The target is a bacterial DUF2442 domain-containing protein, with this sequence: MVEVNKAKYLGDYVINLSFNNGRSGNVNLEESLFNDKRAAFAVLRDKSEFSKFKVEHSTLVWGDEFELAAEYLFFLAFKDDPELQDQFKAWGYVA

The starting binder is an antibody Fv, with these variable domains: VH: EVQLVQSGAEVKKPGASVKVSCKASGFNIITALMHWVRQRPGQGLEWIGWIFDLGNFQMFDPKFQGKARITVDASISTAYLELSRLRSDDTAVYYCSRGRFDYWGQGTLVTVSS VL: AVVMTQTPLSLPVTLGQPASISCKSSQSLVDGNGKNRLNWFQQRPGQSPKRLIYLVSNRASGVPDRFSGSGSGTDFTLKISRVEAEDLGVYYCWQSLEYPLTFGQGTKLEIK

The two are predicted to dock like this:
């Protein structure tokens, strides 16, 4: 299981995340927040509300009800990393 | 209060398909990681896979690849496990669980017999 | 895939006595931060599994302190200091280091 250990806000919709594999990477959540039209995301499109994330349950959480899966965040952080492509392919993340 | 409620027991013949439901309440299913786990009679637990609906993202144990499908209908806060080409050794209790396994459904018995 | 092996598979006990369950992994469970990604579930008769111990030795919420976990690398142990009737059921170790998630065969704790 993937775990987020630390998070640092970099501005806009970008967060630097440290994971349980000892690696860190930047995650840009803009596409994730704006491509889904469901009302649950409308608050987080406001950057001041987006910046109120915290690390709870070993992932990113906003308030009491909104969290993102650490596995999704890990993929977004490292999707172009050549060392991880075989692993992502084996997991069915990529073709 | 977080709750996961699964559909009732199913009896199927070999070669059929089954679709088990898991209705979530007390949290937002689209942003949660939803696992499926099975327990065959007299045997231990087997992880099937998970879905993250927000990103349309999922993962399976390779032995279930092409046999299991996991979906979410966010409008009714429900996750599904579909198994195809059922065999007698697919007879098991199937569980849904949230995130880090902090909440579990009650289980659904699927019996496959000729 | 990481193979998890539990011993014993059946553990008959007398109430008030200690119990010990061994779990071995086919490879090290140490993650990139030096933590061992070994966990335990408890499944009481007729119930769903539930969290018992995470990351070797941390008790889940509501788990009594008679449960303790230890070990590192590939060798881990669950101990119950004084078995109570509510402890009867099946105990599973499982690893959360890599996918697929894998479980031990289970240890059935039952009254002698």
């Amino acid at each position: 299981m993937v775990e987020v250990n630390k998070a640092k806000y970099l501005g806009d919709y970008v967060i630097n995340l440290s994971f349980n594999n000892g690696r860190s990477g930047n995650v840009n959540l803009e596409e994730s927040l704006f491509n889904d039209k469901r009302a649950a995301f409308a608050v987080l499109r406001d950057k001041s509300e987006f910046s109120k994330f915290k690390v709870e349950h070993s992932t990113l959480v906003w308030g009491d009800e909104f969290e993102l899966a650490a596995e999704y965040l890990f993929f977004l952080a490292f999707k172009d990393d050549p060392e991880l492509q075989d692993q992502f392919k084996a997991w069915g993340y990529v073709a | 209060e977080v709750q996961l409620v699964q559909s009732g027991a199913e009896v199927k013949k070999p070669g059929a398909s089954v679709k088990v439901s898991c209705k979530a309440s007390g949290f937002n299913i689209i942003t949660a990681l939803m696992h499926w786990v099975r327990q065959r009679p007299g045997q231990g637990l087997e992880w099937i896979g998970w879905i993250f609906d927000l990103g349309n993202f999922q993962m399976f144990d390779p032995k279930f690849q092409g046999k299991a499908r996991i979906t979410v209908d966010a409008s009714i806060s429900t996750a599904y496990l579909e198994l195809s080409r059922l065999r007698s050794d697919d007879t098991a209790v199937y569980y849904c669980s949230r995130g880090r396994f902090d909440y579990w459904g009650q289980g659904t018995l699927v019996t496959v017999s000729s | 895939a990481v193979v998890m092996t539990q011993t014993p598979l059946s553990l008959p006990v007398t109430l008030g006595q200690p119990a010990s369950i061994s779990c071995k992994s086919s490879q090290s469970l140490v993650d990139g931060n030096g933590k061992n990604r070994l966990n335990w579930f408890q499944q009481r008769p007729g119930q769903s599994p539930k969290r018992l111990i995470y990351l070797v030795s941390n008790r889940a919420s509501g788990v009594p302190d008679r449960f303790s976990g230890s070990g590192s690398g590939t060798d881990f142990t669950l101990k119950i200091s004084r078995v109570e009737a509510e402890d009867l059921g099946v105990y599973y170790c499982w690893q959360s280091l890599e996918y697929p998630l894998t479980f031990g065969q289970g240890t059935k704790l039952e009254i002698k």

Residues are numbered sequentially along each chain, not by an antibody convention. All structures and binding outcomes here are computed estimates, and none has been measured.

The site combines helices and loops. Heavy-chain CDR-H1 and CDR-H2 cover a largely nonpolar target surface that includes Phe41, Phe66, Ala69, Tyr72, Phe75, Trp91 and Tyr93. Light-chain CDR-L3 and heavy-chain CDR-H3 gather around the target's N-terminal Met1, while light-chain CDR-L1 meets target Glu3 and Asn20. Each variant is built on, and compared with, the baseline, meaning the best design so far.

## Variant 1: light-chain 99 and 101

Valine in place of light-chain Tyr99, with arginine in place of light-chain Leu101, is predicted to weaken binding severely. In the baseline, both residues lie against target Met1, and Tyr99 also touches target Trp91 and hydrogen-bonds to Glu71. Valine lacks tyrosine's reach and hydroxyl, and arginine brings charge to a nonpolar contact. Either could be costly, but the variant yields no reliable model of the complex. The starting design remains the baseline.

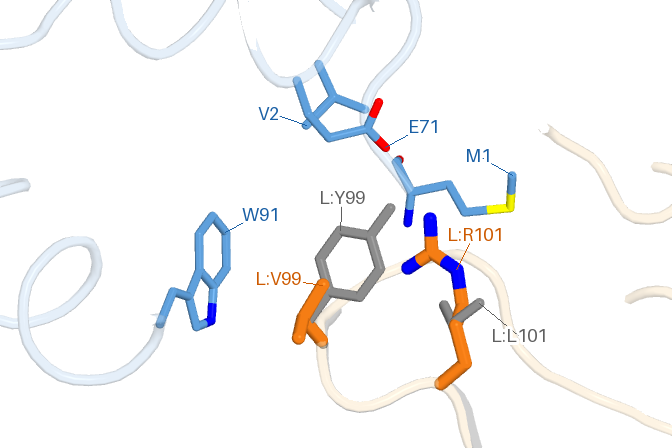
Valine at light-chain 99 and arginine at 101 are laid onto the earlier pose near target Met1, Glu71 and Trp91, with old side chains gray, new ones orange and target residues blue. Here and below, any dashes link polar atoms that lie close in one sampled model; some don't hold up in repeat predictions, and the text doesn't count them.

## Variant 2: light-chain 31, 37 and 99

Serine in place of light-chain Asp31, phenylalanine in place of Arg37 and glutamine in place of Tyr99 are together predicted to be highly damaging. Asp31 ordinarily touches target Asn20, and Arg37 forms a salt bridge with target Glu3. Phenylalanine cannot pair with that charge, and glutamine has no ring to lay against target Met1. The binding geometry is again too uncertain to show new contacts.

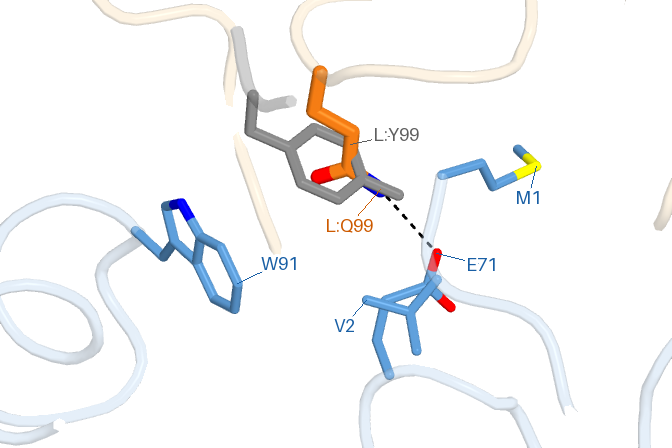
Glutamine replaces light-chain Tyr99 near target Met1, Glu71 and Trp91.

## Variant 3: heavy-chain 31 and 57

Leucine in place of both heavy-chain Thr31 and Phe57 is predicted to strengthen binding. Leu31 gives up threonine's hydrogen bond to the backbone of target Glu67 but still meets target Phe41 and Phe66, whose rings plausibly suit a larger nonpolar partner. Leu57 keeps phenylalanine's contacts with target Tyr72, Phe75 and Tyr93. The shares of the two replacements are unknown, and both enter the baseline.

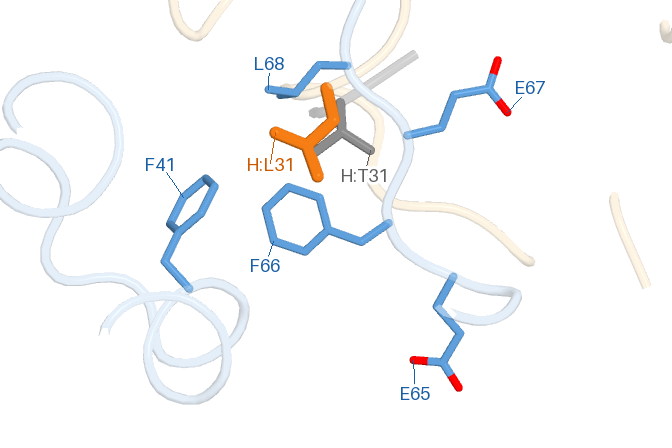
Leucine replaces heavy-chain Thr31 near target Phe41, Phe66 and Glu67.

## Variant 4: heavy-chain 54 and light-chain 96

Isoleucine in place of heavy-chain Leu54, with histidine in place of light-chain Ser96, is predicted to impair binding. Ile54 stays against target Phe41 and trades Asp36 for Tyr72. His96 keeps the backbone hydrogen bond to target Met1 and adds a hydrogen bond to Glu3. However, heavy-chain Leu33, Leu57 and Met59 lose contact with target Glu71, Phe75 and Tyr93, respectively, suggesting that the local gains cost fit elsewhere. The baseline stands.

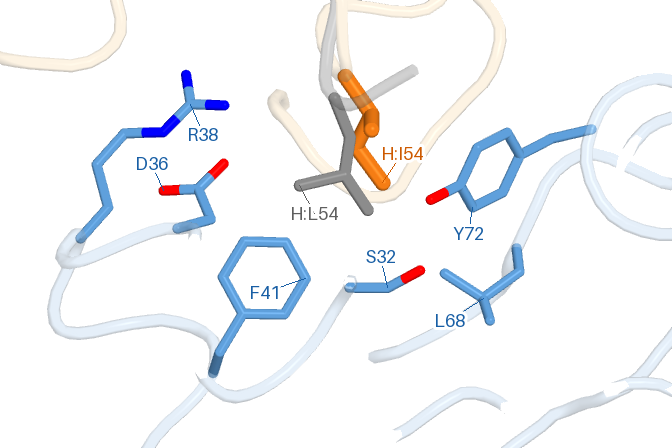
Isoleucine replaces heavy-chain Leu54 near target Asp36, Phe41 and Tyr72.

## Variant 5: heavy-chain 59, light-chain 97 and 99

Glutamine in place of heavy-chain Met59, tyrosine in place of light-chain Leu97 and isoleucine in place of light-chain Tyr99 are predicted to weaken binding sharply. Met59 normally rests against target Trp91 and Tyr93, where a polar amide may fit less well, and Leu97 only grazes target Met1. No dependable pose emerges, as in the earlier variants lacking Tyr99, although each of these carries other replacements too.

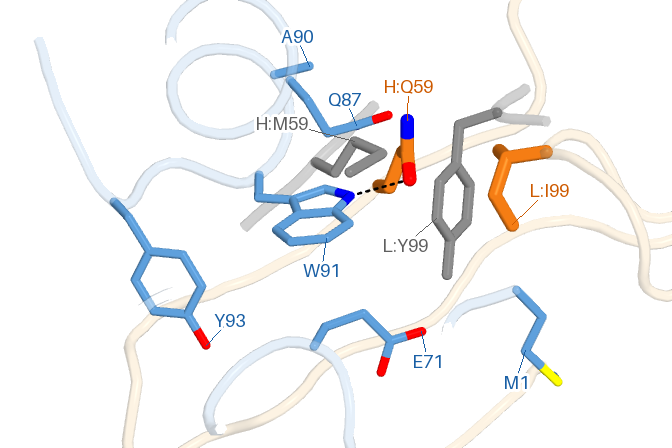
Isoleucine at light-chain 99 and glutamine at heavy-chain 59 are shown with target Met1, Glu71, Trp91 and Tyr93.

## Variant 6: heavy-chain 101 and light-chain 96

Alanine in place of heavy-chain Phe101, with isoleucine in place of light-chain Ser96, is predicted to impair binding greatly. Ile96 retains serine's packing and backbone hydrogen bond with target Met1, but Ala101 loses the ring's contact with that residue. Opening the enclosure around the methionine is one plausible cost, though the isoleucine may also contribute. Neither is kept.

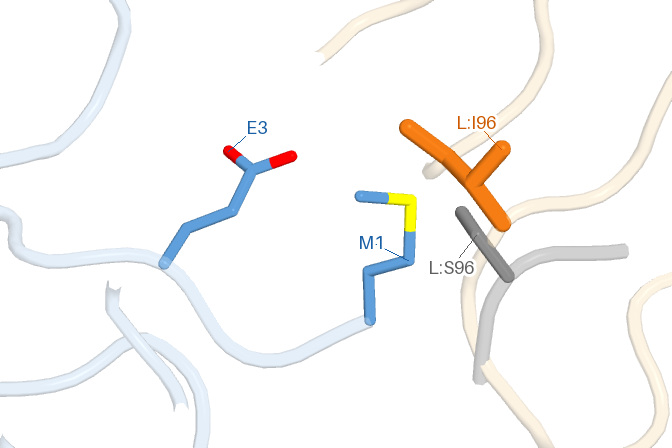
Isoleucine replaces light-chain Ser96 beside target Met1 and Glu3.

## Variant 7: heavy-chain 57 and light-chain 37

Tyrosine in place of heavy-chain Leu57, with asparagine in place of light-chain Arg37, is predicted to be damaging. Tyr57 keeps target Tyr72 and Tyr93 but exchanges Phe75 for Gly92. The short, neutral Asn37 cannot maintain the salt bridge to target Glu3, and heavy-chain Arg100 also loses its bonds to target His57 and Glu67. The lost charge pairing may explain why the baseline fares better.

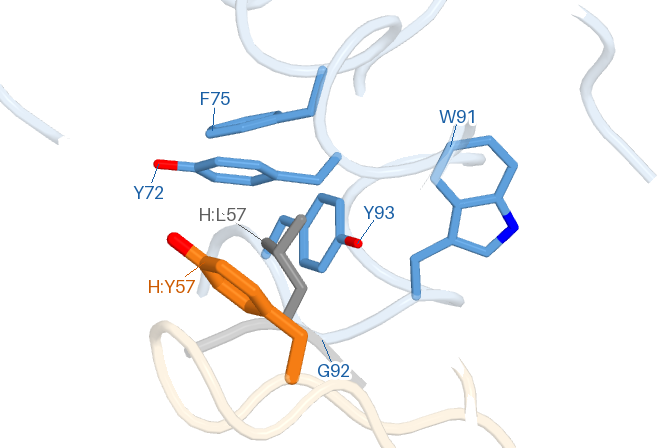
Tyrosine replaces heavy-chain Leu57 near target Tyr72, Phe75, Gly92 and Tyr93.

## Variant 8: heavy-chain 52

Leucine in place of heavy-chain Phe52 is predicted to improve binding. Both side chains lie against target Ala69 and Tyr72, so the contacts do not fully explain the gain. Neighboring Leu54 now reaches target Tyr72, while heavy-chain Met59 loses Tyr93 and light-chain Tyr99 packs less against Glu71. The smaller leucine perhaps lets CDR-H2 settle more comfortably on the helix. It joins the baseline.

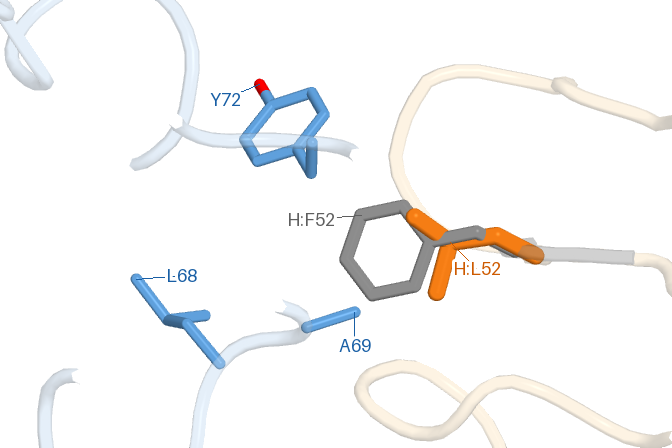
Leucine replaces heavy-chain Phe52 near target Leu68, Ala69 and Tyr72.

## Variant 9: light-chain 33 and 35

Isoleucine in place of light-chain Asn33, with arginine in place of light-chain Lys35, is predicted to be advantageous. Asn33 hydrogen-bonds to target Asn5 and the Phe19 backbone, whereas Ile33 simply packs against Asn5 and Asn20. Lys35 has no stable partner, but Arg35 forms a salt bridge with target Glu3, probably helped by its broad guanidinium group. Heavy-chain Gln58 also gains a backbone hydrogen bond to target Trp91. The two replacements are carried forward as a pair.

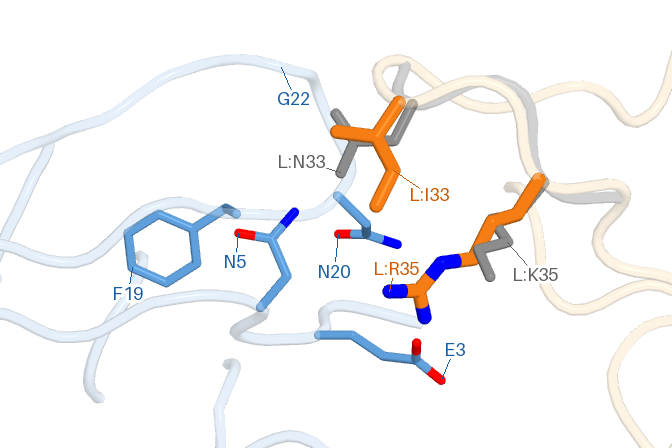
Isoleucine at light-chain 33 and arginine at 35 are shown with target Glu3, Asn5, Phe19 and Asn20.

## Variant 10: light-chain 96

Tyrosine in place of light-chain Ser96 is predicted to weaken binding markedly. Tyr96 preserves the packing and backbone hydrogen bond with target Met1, yet heavy-chain Phe101 loses its hold on that residue. The large ring may disturb the arrangement around the N-terminus. Because this replacement is made alone, the predicted penalty belongs to position 96, and serine stays.

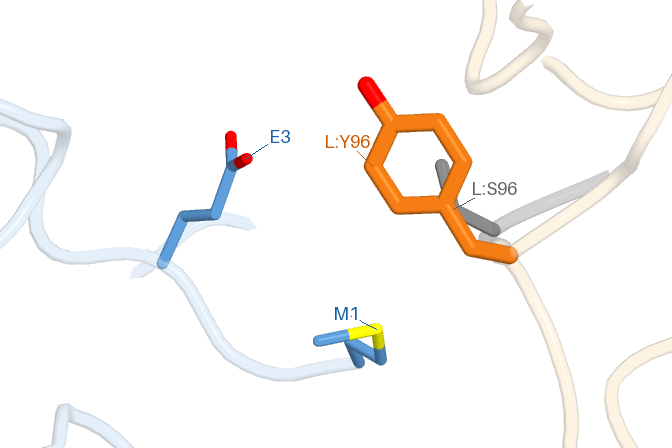
Tyrosine replaces light-chain Ser96 beside target Met1 and Glu3.

## Variant 11: heavy-chain 54 and light-chain 96

Alanine in place of heavy-chain Leu54 and glycine in place of light-chain Ser96 are predicted to impair binding. Ala54 only brushes target Phe41 and Tyr72, which leucine contacts firmly. Gly96 keeps the backbone hydrogen bond to target Met1 but no longer packs against it. Both appear to remove useful contact surface, and neither is adopted.

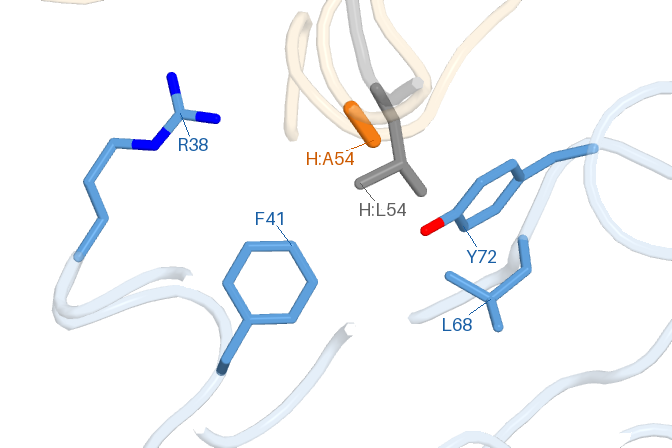
Alanine replaces heavy-chain Leu54 near target Arg38, Phe41 and Tyr72.

## Variant 12: heavy-chain 58 and 101

Phenylalanine in place of heavy-chain Gln58, with leucine in place of heavy-chain Phe101, is predicted to be tolerated, leaving binding about the same. Phe58 keeps the backbone hydrogen bond to target Trp91 and adds packing and backbone bonding with Gly92. Leu101, unlike alanine, still reaches target Met1, suggesting that nonpolar bulk may suffice there without a ring. Opposing effects could also cancel. The baseline is unchanged.

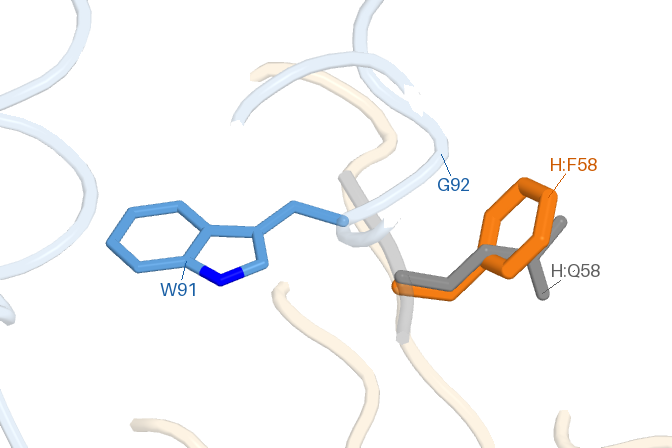
Phenylalanine replaces heavy-chain Gln58 beside target Trp91 and Gly92.

## Variant 13: heavy-chain 55

Proline in place of heavy-chain Gly55 is predicted to be severely damaging. Glycine only skims target Tyr72 and Tyr93. Proline packs against Tyr72, but heavy-chain Leu33 and Met59 lose target Ala69 and Ala90, respectively. CDR-H2 may need glycine's small size or backbone freedom to seat properly, and glycine is retained.

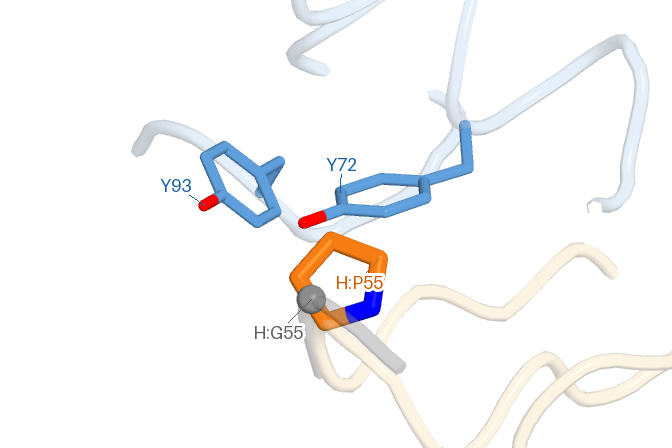
Proline replaces heavy-chain Gly55 near target Tyr72 and Tyr93.

## Variant 14: light-chain 37, 96 and 97

Phenylalanine in place of light-chain Arg37, valine in place of Ser96 and glycine in place of Leu97 are predicted to weaken binding. Phe37 touches target Glu3 and Asn20 but supplies no salt bridge. Val96 keeps serine's contacts with target Met1, and position 97 remains marginal. Light-chain Trp94 and Leu101 both lose Met1, so a looser enclosure may compound the lost charge. The baseline holds.

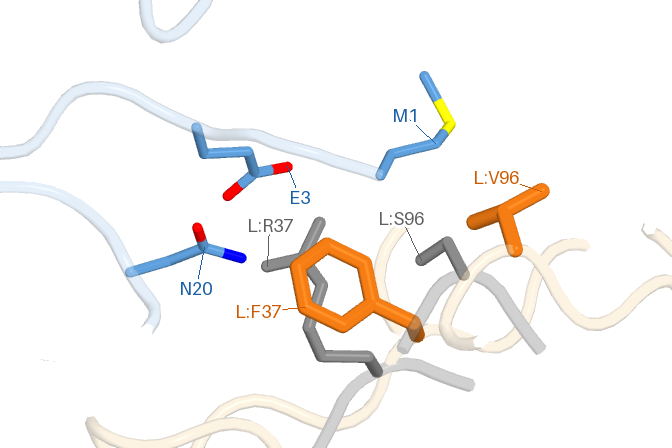
Phenylalanine at light-chain 37 and valine at 96 are shown with target Met1, Glu3 and Asn20.

## Variant 15: heavy-chain 55 and light-chain 96

Tyrosine in place of heavy-chain Gly55, with alanine in place of light-chain Ser96, is predicted to impair binding substantially. Tyr55 gains packing against target Tyr72, Phe75 and Leu76, and Ala96 keeps its contacts with target Met1. Yet heavy-chain Trp50 and Gln58 lose target Trp91, and Met59 loses Ala90. As with proline, filling position 55 may displace CDR-H2, although alanine's share is unknown. Both are set aside.

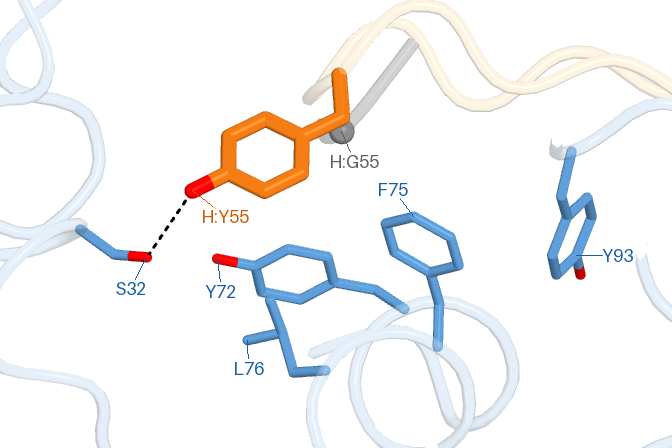
Tyrosine replaces heavy-chain Gly55 near target Tyr72, Phe75 and Leu76.

## Variant 16: heavy-chain 100 and light-chain 31

Histidine in place of heavy-chain Arg100, with glutamine in place of light-chain Asp31, is predicted to weaken binding greatly. Arg100 lies against target His57 and forms a salt bridge with Glu67, whereas the shorter, mostly neutral histidine makes only glancing contacts. Gln31 gains a hydrogen bond to target Asn20, apparently too little to offset this and the loss of heavy-chain backbone bonds to target Ala69 and Trp91. The baseline is retained.

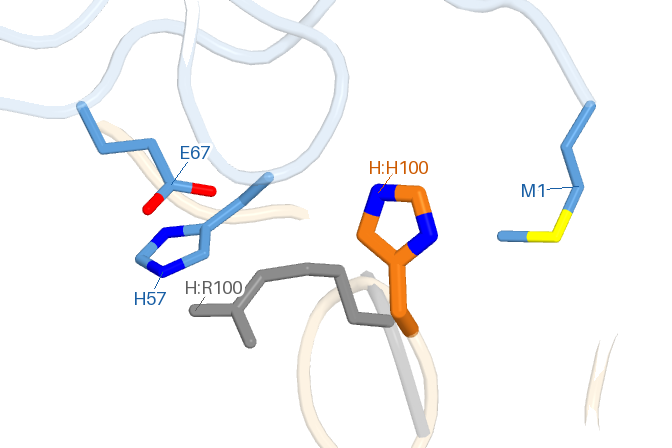
Histidine replaces heavy-chain Arg100 near target Met1, His57 and Glu67.

## Variant 17: light-chain 32 and 99

Lysine in place of light-chain Gly32 and valine in place of light-chain Tyr99 are predicted to be strongly damaging. Lys32 touches target Asn21 but forfeits glycine's backbone hydrogen bond to Asn20. Val99 loses both the packing against target Met1 and the hydrogen bond to Glu71. Either loss could matter, and neither replacement is kept.

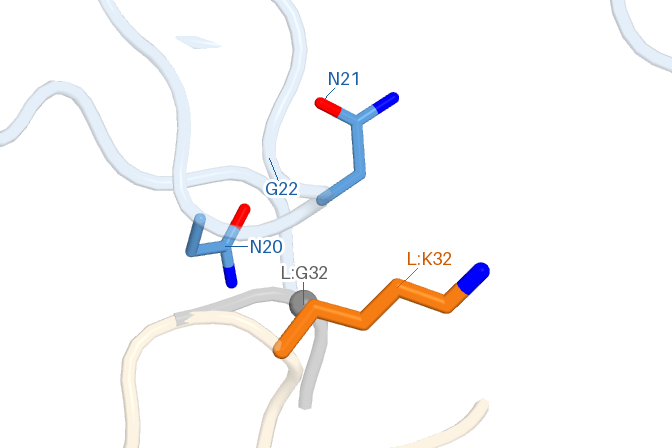
Lysine replaces light-chain Gly32 near target Asn20, Asn21 and Gly22.

## Variant 18: heavy-chain 28 and 58, light-chain 97

Leucine in place of heavy-chain Asn28, lysine in place of heavy-chain Gln58 and asparagine in place of light-chain Leu97 are predicted to strengthen binding. Asn28 only grazes target Ala40, while Leu28 packs against Phe66, and heavy-chain Leu57 gains target Trp91. Lys58 keeps the backbone hydrogen bond to Trp91, and Asn97 stays at the fringe of target Met1. Extended nonpolar contact is a plausible explanation, though no replacement is isolated. All three are carried forward.

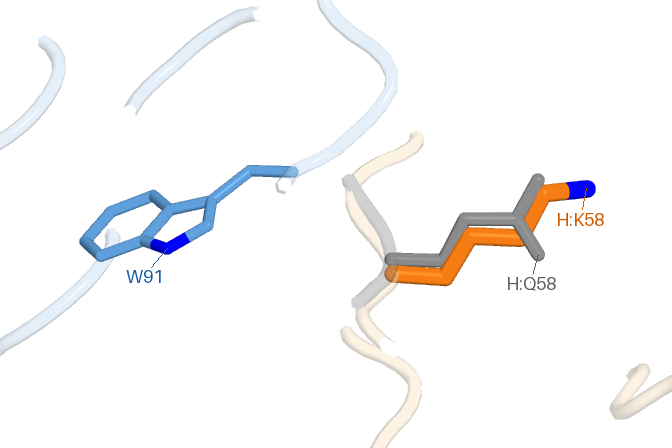
Lysine replaces heavy-chain Gln58 beside target Trp91.

## The resulting design

Variant 18 is the best design overall, with a confidently modelled interface and much stronger predicted binding than the start. It carries heavy-chain Leu28, Leu31, Leu52, Leu57 and Lys58, and light-chain Ile33, Arg35 and Asn97.

Its sequence is: VH: EVQLVQSGAEVKKPGASVKVSCKASGFLIILALMHWVRQRPGQGLEWIGWILDLGNLKMFDPKFQGKARITVDASISTAYLELSRLRSDDTAVYYCSRGRFDYWGQGTLVTVSS VL: AVVMTQTPLSLPVTLGQPASISCKSSQSLVDGIGRNRLNWFQQRPGQSPKRLIYLVSNRASGVPDRFSGSGSGTDFTLKISRVEAEDLGVYYCWQSNEYPLTFGQGTKLEIK

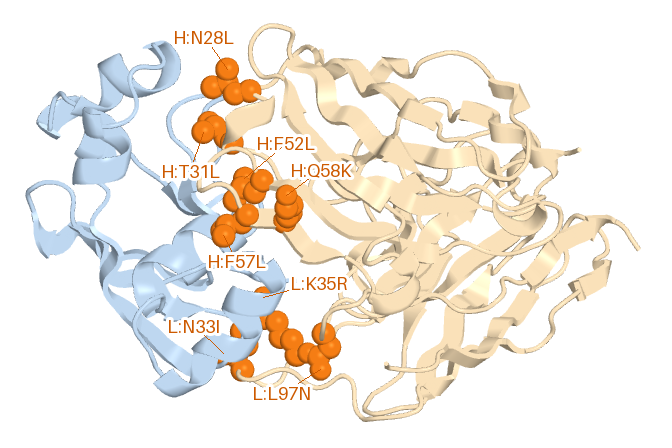
The whole final complex shows the target in pale blue, the binder in pale orange and side chains that differ from the start as orange spheres.

## What the target wants

On the heavy chain, the predictions favor aliphatic side chains over the target's aromatic surface. Leucines at 28, 31, 52, 54 and 57 cover target Phe41, Phe66, Tyr72, Phe75 and Trp91, supported by Ile30, Leu33, Trp50 and Met59. Only Leu52 shows its predicted benefit in isolation. Position 55 is best left as glycine, while 58 bonds through its backbone and accepts varied side chains.

Around target Met1, they favor an enclosure of light-chain Trp94, Tyr99 and Leu101, with a sizeable nonpolar residue at heavy-chain 101. Tyr99 also supplies a hydroxyl to target Glu71. Serine is preferred at light-chain 96, where every variant with a larger or smaller residue fares worse, though only tyrosine is tested alone.

Among polar contacts, they favor light-chain Arg35 and Arg37 at target Glu3, heavy-chain Arg100 at target Glu67, and light-chain Gly32 against the backbone of target Asn20. Heavy-chain Asp53 pairs with target Arg38 but is never varied. The predictions argue against removing the arginines' charges, replacing Tyr99, opening the enclosure around Met1, or gaining a local contact at the expense of the neighboring loops' fit.